The target is a putative SnoaL-like aldol condensation-catalyzing enzyme from bacteria.

Target sequence: MSTVSTGSTASDARLEANKRTVLAFYQAAINEKDHHAAAKLLGDTYIQHNPRIADGLEGFREFVETLRVDFPDLRCEVRRIFAEGDHVIAHVHGVRVPGGPVTAIVDIFRLEGGRIAEHWDVMQQVPDEARNRNGMF

Starting nanobody, numbered sequentially along the chain: EVQLVESGGGLVQAGGSLRLFCAASGFTLGGFQIAWLRQAPGKRREWVALIRPSGRTYYADSVKDRFTISRDNAKNTVSLQMNSLKPEDTAIYFCARFDDGWFDLWGQGTQVTVSS

Predicted structure:
């Protein structure tokens, strides 16, 4: 009886904590481009599925350094965020250069022990023409 | 084999004009977004202008209304017309292919020097 109620409450709290961790990761890694701060949110291992980014913690460091060199003014804004089980999914608005094209991003993270252990994404730059007026966000 | 090569750099007086060219070999430019970036001594690289396959253009605020990026698909080139040049425009100018959210191919750069 009591175990069912406790399990549900603990699961909800874990999902909210995982979402907060991913939001903090975006701020540290992407917006601030501080790989030291961002690495504290990663697990002992980090599995990268974006084919443009090298695997592991060293690959993560290289990725953040590339952002600092090539896209120092890159900003992202999380528009929607969901959590289920150990995964967090975020719908992200990204602008690589000020006043430049907008990119719509969906990131998937797997967390383990409250830390980010694995990452996937798909990205689409917002096209010049659309068949509706609703936008991609 | 796949490369971008910049040309047209040089020394020019303040208020003058210069036209840079970015030529592609080993691939067709028309399907890609192409950007111009620049790096002055002691400063980080900054973006200048970008052109999409559609012909839509984007500019950094510092060069807006003075610089024009354009594409010539028949010649497989992108150019940057720079007018009303200022000493602050002195830099090495690079063209780069912007693909899938990344700069994945860079030219070697061409020096532009604007004297007062």
């Amino acid at each position: 009886m009591s175990t069912v109620s406790t399990g549900s409450t603990a699961s909800d709290a874990r999902l909210e904590a995982n979402k907060r961790t991913v939001l903090a990761f975006y701020q540290a890694a992407i917006n601030e481009k501080d790989h030291h701060a961002a690495a504290k949110l990663l697990g002992d291992t980090y599995i990268q599925h974006n084919p443009r980014i090298a695997d592991g913690l060293e690959g993560f460091r290289e990725f953040v350094e590339t952002l600092r060199v090539d896209f120092p003014d890159l900003r992202c804004e999380v528009r929607r965020i969901f959590a289920e089980g150990d995964h967090v999914i975020a719908h992200v608005h990204g602008v690589r250069v000020p006043g430049g094209p907008v990119t719509a991003i969906v990131d998937i993270f797997r967390l383990e022990g409250g830390r980010i252990a694995e990452h996937w994404d798909v990205m689409q730059q917002v096209p010049d023409e659309a068949r509706n007026r609703n936008g991609m966000f | 084999e796949v490369q971008l090569v910049e040309s047209g750099g040089g020394l020019v007086q303040a208020g003058g004009s210069l036209r840079l060219f970015c030529a592609a070999s080993g691939f067709t430019l028309g399907g890609f977004q192409i950007a111009w970036l620049r790096q002055a001594p002691g400063k980080r690289r900054e973006w200048v202008a970008l052109i999409r396959p559609s012909g839509r253009t984007y500019y950094a605020d510092s060069v807006k209304d003075r610089f024009t990026i354009s594409r010539d698909n028949a010649k497989n080139t992108v150019s940057l017309q720079m007018n009303s040049l200022k000493p602050e425009d002195t830099a090495i100018y690079f063209c780069a292919r912007f693909d899938d959210g990344w700069f994945d191919l860079w030219g070697q750069g061409t020096q532009v020097t604007v004297s007062s």

All structures and outcomes described here are computed predictions, and none has been measured in the laboratory.

The first variant swaps binder Arg52 to Lys, in CDR2, and ranks about level with the starting design, which remains the template. Like arginine, lysine forms a salt bridge with target Asp128 and a hydrogen bond to the backbone of target Val126, so either flexible cation appears to fit.

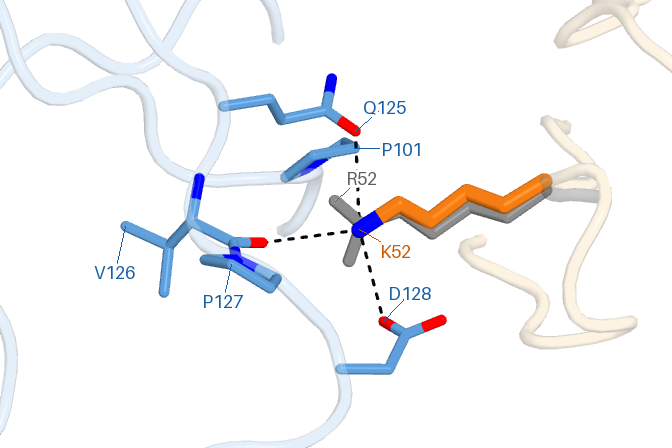
Binder Arg52 to Lys, with the old side chain gray, the new one orange, and target residues including Gln125, Val126 and Asp128 blue. Dashes in these pictures mark polar contacts in a single prediction; the description keeps to bonds found in a majority of the models.

Swapping binder Arg52 to Phe is predicted to weaken binding greatly. The variant cannot be placed reliably on the target, so there are no new contacts to explain the loss. A bulky ring may simply suit this polar site poorly.

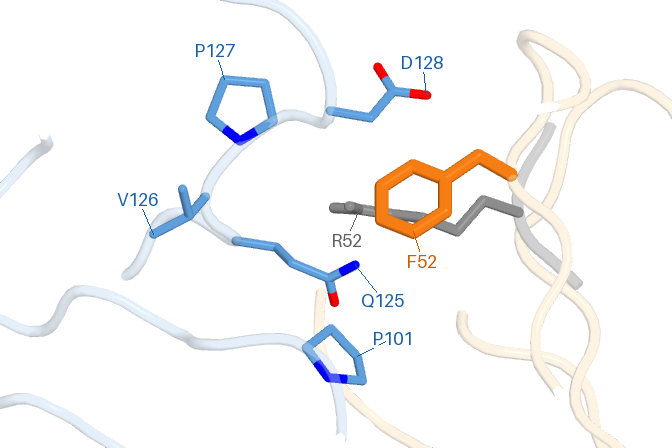
Binder Arg52 to Phe, beside target Gln125, Val126 and Asp128.

Binder Arg56 to Met, also in CDR2, leaves predicted affinity essentially unchanged and is not kept. Methionine still lies against target Asp128 but gives up the salt bridge, while binder Trp47 gains contact with target Gly99. That bridge seems dispensable, perhaps because binder Arg52 already pairs with the same aspartate.

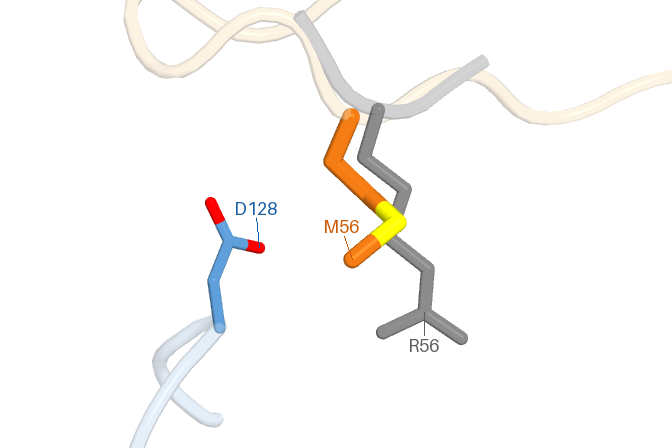
Binder Arg56 to Met, next to target Asp128.

With binder Arg52 to Pro, the design ranks about the same, and the template stands. Proline only grazes target Asp128, losing both the salt bridge and the bond to target Val126. Binder Tyr58 gains a hydrogen bond to that aspartate, which may compensate.

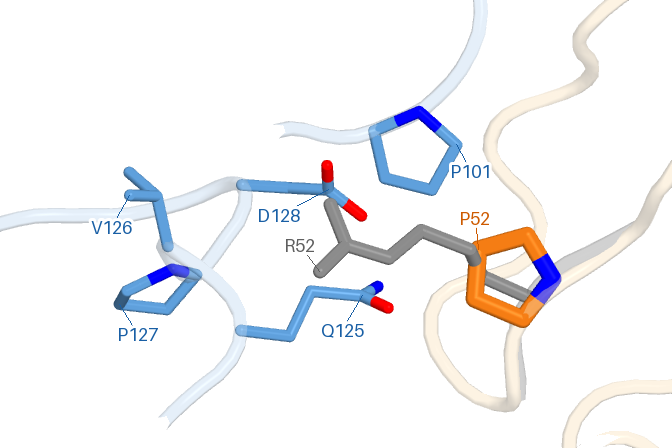
Binder Arg52 to Pro, with target Pro101 and the stretch from Gln125 to Asp128.

Combining binder Gln33 to Tyr in CDR1 with Trp102 to Asp in CDR3 gives a large predicted loss. Tyrosine touches target Gln125 without glutamine's hydrogen bond. Aspartate forms salt bridges with target Arg52 and Arg96, but abandons the tryptophan's packing against target Arg52, Ile53, Phe63 and Thr66. Uncovering this partly hydrophobic patch is a plausible cost, although the two swaps cannot be judged separately.

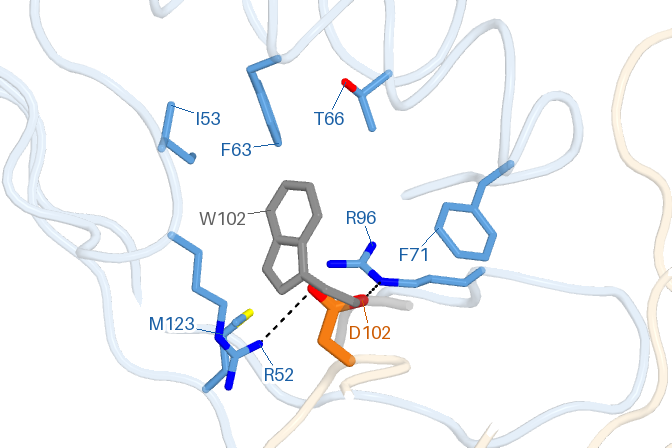
Binder Trp102 to Asp, among target Arg52, Ile53, Phe63, Thr66 and Arg96.

Binder Leu50 to Arg in CDR2, together with Gly101 to Leu in CDR3, ranks far lower. Arginine stays against target Pro101, and the new leucine keeps the backbone hydrogen bond to target Arg96 while reaching target Met123 and Gln124. However, binder Gln33 loses its hydrogen bond to target Gln125, and binder Arg45 its salt bridge with target Asp70. Added bulk at either position may shift the nanobody.

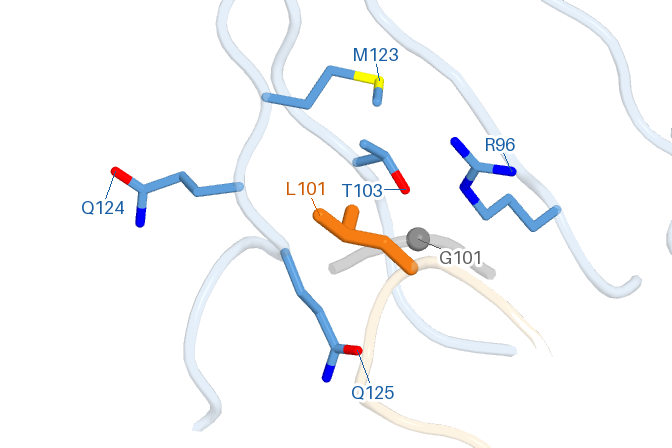
Binder Gly101 to Leu, near target Arg96, Met123 and Gln124.

Predicted affinity decreases with binder Leu50 to Tyr. The ring extends leucine's contact with target Pro101 to the neighbouring Gly100, but binder Phe103 comes away from target Asp70. This suggests that a larger residue against this target loop disturbs the fit elsewhere.

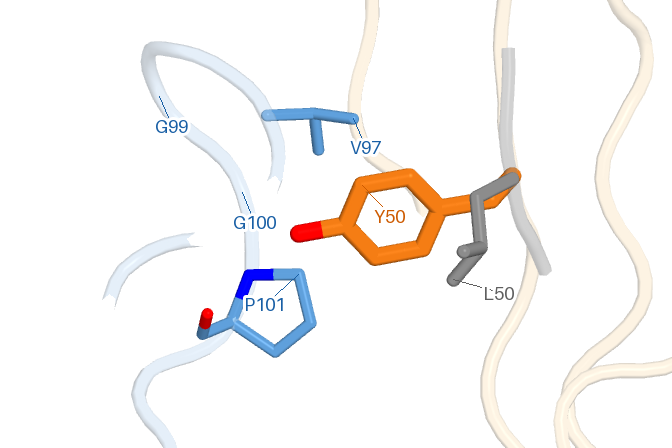
Binder Leu50 to Tyr, facing target Val97, Gly99, Gly100 and Pro101.

The swap of binder Asp104 to Trp, in CDR3, is predicted to weaken binding. It trades a salt bridge with target Arg52 for contact with target Asp70 and Phe71, including a hydrogen bond to the former. Binder Trp102 also leaves target Arg52 and Thr66 for target Leu74, Ile105 and Met123. The new hydrophobic contacts apparently do not make up for the lost charge pair and original packing.

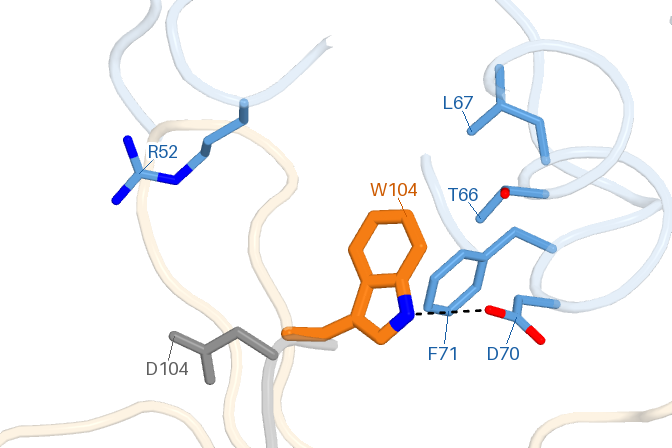
Binder Asp104 to Trp, with target Arg52, Asp70 and Phe71.

Binder Asp100 to Gly, in CDR3, brings a predicted gain, and this variant becomes the template. The aspartate lies just within reach of target Arg52 and Met123, and glycine only skims target Arg96, Thr103 and Gln125. Such marginal contacts do not explain the result.

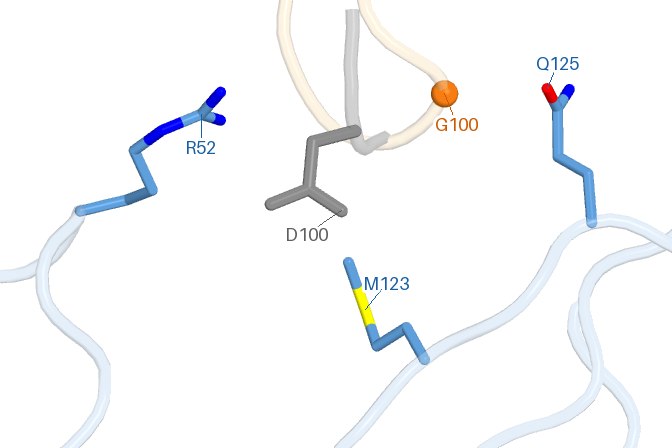
Binder Asp100 to Gly, near target Arg52, Met123 and Gln125.

On this template, binder Gly101 to Pro ranks lower. Proline preserves the backbone hydrogen bond to target Arg96 and adds packing against that residue and target Met123. Since the extra contact does not help, the loop may depend on glycine's small size or backbone freedom.

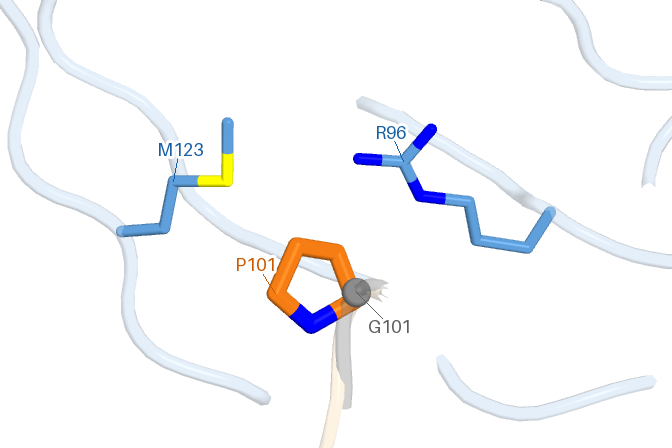
Binder Gly101 to Pro, beside target Arg96 and Met123.

Pairing binder Leu50 to Tyr with Gly101 to Trp sharply decreases predicted affinity. Tyrosine rests on target Pro101, which leucine hardly reaches in this template. Tryptophan keeps the backbone bond to target Arg96 and meets target Arg52 and Met123, while binder Arg56 loses its salbridge with target Asp128. Neither swap can take the blame alone, but the result agrees with earlier signs that both positions tolerate bulk poorly.

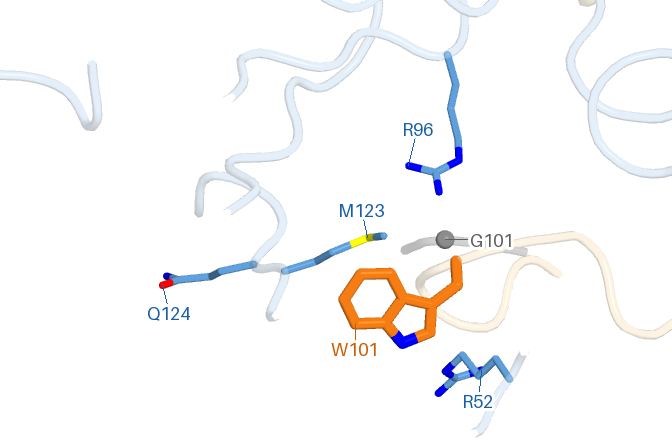
Binder Gly101 to Trp, among target Arg52, Arg96, Met123 and Gln124.

Binder Arg52 to Leu produces a predicted loss. Leucine merely brushes target Gln125 and Asp128, without the salt bridge or the bond to the backbone of target Val126. Proline gave these up at no evident cost in the starting design, so the difference may be that binder Tyr58 gains no replacement hydrogen bond here.

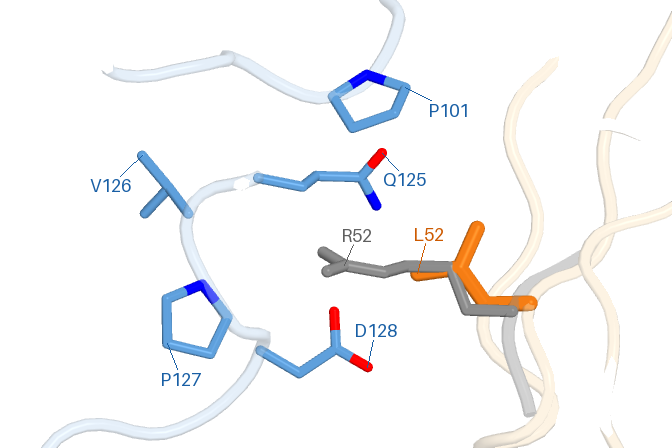
Binder Arg52 to Leu, facing target Gln125, Val126 and Asp128.

Swapping binder Ser54 to Arg, in CDR2, makes little difference to predicted binding and is not carried forward. A hydrogen bond to target Asp128 gives way to a salt bridge with target Glu129, apparently an even exchange along this acidic stretch.

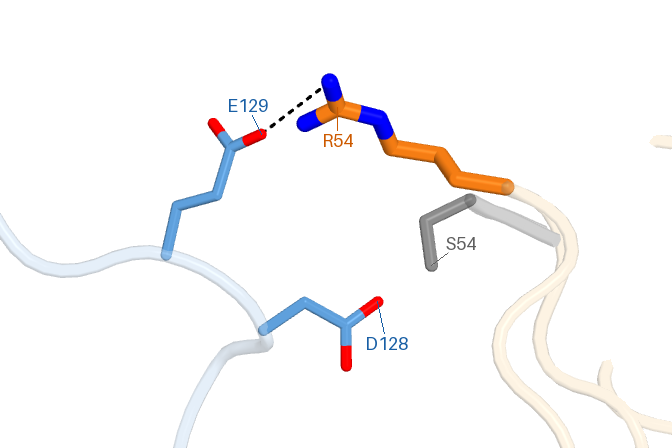
Binder Ser54 to Arg, with target Asp128 and Glu129.

Together, binder Trp102 to Phe and Phe103 to Tyr are predicted to strengthen binding, and both enter the template. Phenylalanine covers the same target residues as tryptophan: Arg52, Ile53, Phe63 and Thr66. Tyrosine likewise stays against target Asp70 and Phe71. A smaller ring may fit the first patch better, or a hydroxyl may suit the polar edge of the second, but the unchanged contacts cannot show which swap matters.

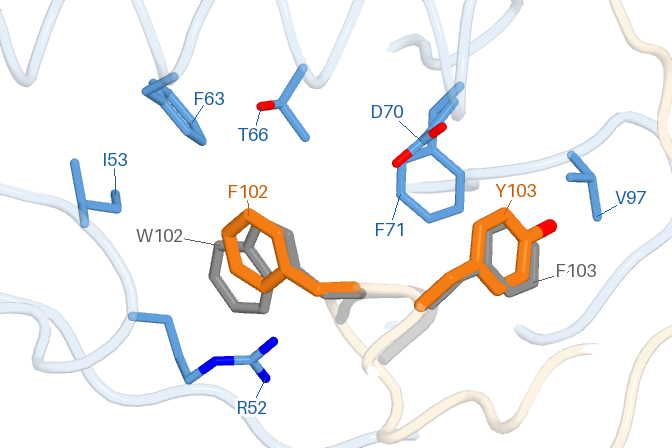
Binder Trp102 to Phe and Phe103 to Tyr, with target Arg52, Ile53, Phe63, Thr66, Asp70 and Phe71.

A variant carrying binder Gln33 to Glu and Phe102 to Trp ranks lower than the new template. Glutamate replaces the hydrogen bond to target Gln125 with a salt bridge to target Arg96. That arginine loses its bond to the backbone of binder Gly101 and now lies near the like charge of binder Arg52. Tryptophan keeps phenylalanine's partners, so the cost could come from the polar rearrangement, the larger ring or both.

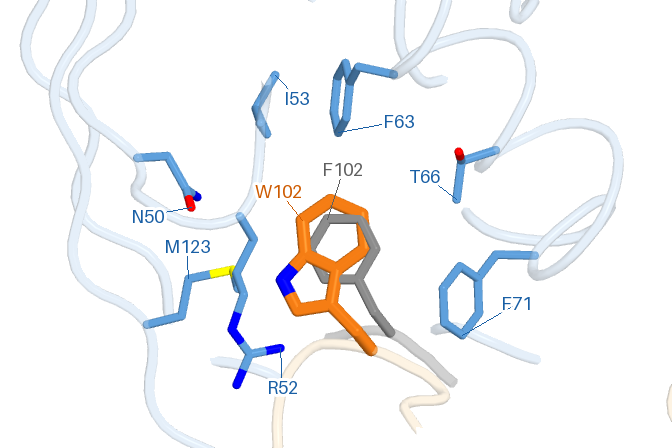
Binder Phe102 to Trp, near target Asn50, Arg52, Ile53, Phe63 and Thr66.

Binder Arg52 to Leu combined with Phe102 to Trp decreases predicted affinity. Leucine again forfeits the polar bonds to target Val126 and Asp128, while tryptophan meets the same patch as phenylalanine. The leucine swap was unfavorable alone and probably contributes, leaving the ring's share uncertain.

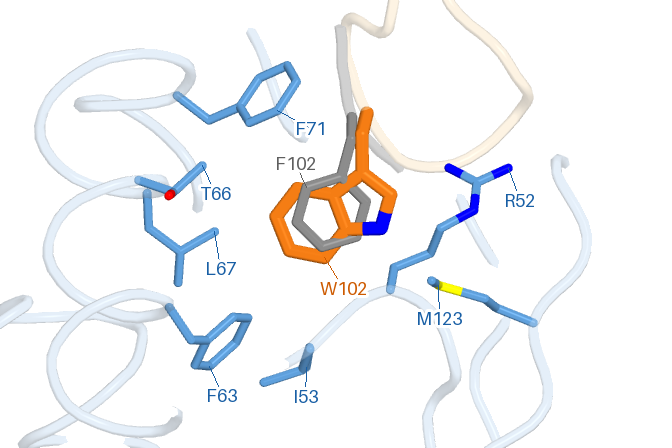
Binder Phe102 to Trp, beside target Arg52, Ile53, Phe63, Thr66 and Leu67.

With binder Gly100 to Asp, predicted affinity increases, and the swap is kept. Glycine makes only glancing contacts, whereas the restored aspartate now rests against target Arg52 and forms a salt bridge that it lacked in the starting design. The preference at this position has therefore reversed, possibly because binder Phe102 and Tyr103 seat the loop so that the charges can meet.

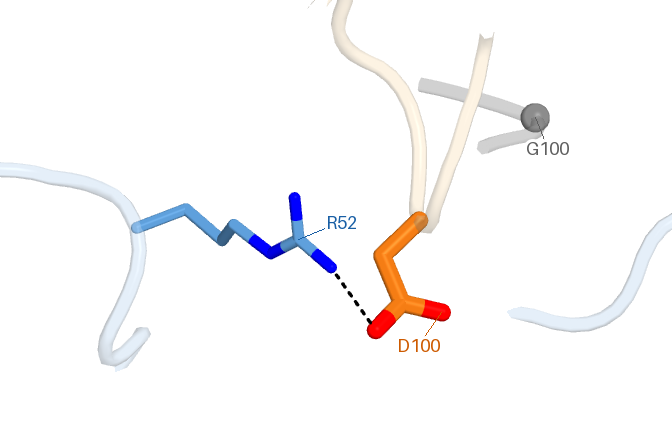
Binder Gly100 to Asp beside target Arg52, with the old binder laid onto the new pose.

This variant is the best design overall and ranks far higher than the start, from which it differs only by Trp102 to Phe and Phe103 to Tyr. Its interface is modelled with confidence.

Final nanobody: EVQLVESGGGLVQAGGSLRLFCAASGFTLGGFQIAWLRQAPGKRREWVALIRPSGRTYYADSVKDRFTISRDNAKNTVSLQMNSLKPEDTAIYFCARFDDGFYDLWGQGTQVTVSS

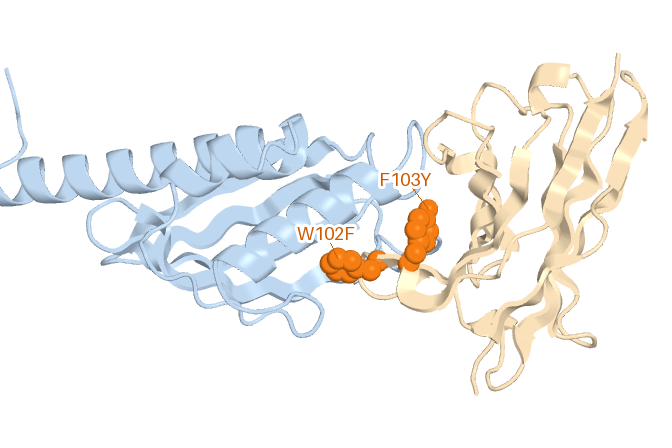
The whole final complex, with the target pale blue, the binder pale orange, and the changed side chains, binder Phe102 and Tyr103, as orange spheres.

The predictions favor a binder whose CDR3 combines aromatic packing with negative charge. Binder Phe102 covers the target patch around Ile53 and Phe63, Tyr103 lies on target Asp70 and Phe71, and Phe98 meets target Phe71 and Arg96. Alongside these rings, binder Asp99, Asp100 and Asp104 pair with target Arg52. In CDR2, the target's Asp128 loop appears to want polar partners, with Arg or Lys suitable at binder position 52 and some latitude at 54 and 56. Binder Gln33 hydrogen-bonds to target Gln125, and binder Tyr58 and the framework residues Arg44, Arg45 and Trp47 add contacts whose importance was not probed.

The predictions disfavor replacing binder Gly101, enlarging Leu50, placing Phe or Leu at binder position 52, and exchanging binder Asp104 for a large ring. Less certainly, because the evidence comes from paired swaps, they also disfavor replacing binder Gln33 or putting an acid at binder position 102. Against this target, added contact alone is a poor guide to predicted affinity, and a residue set aside earlier can be worth retrying once its neighbours change.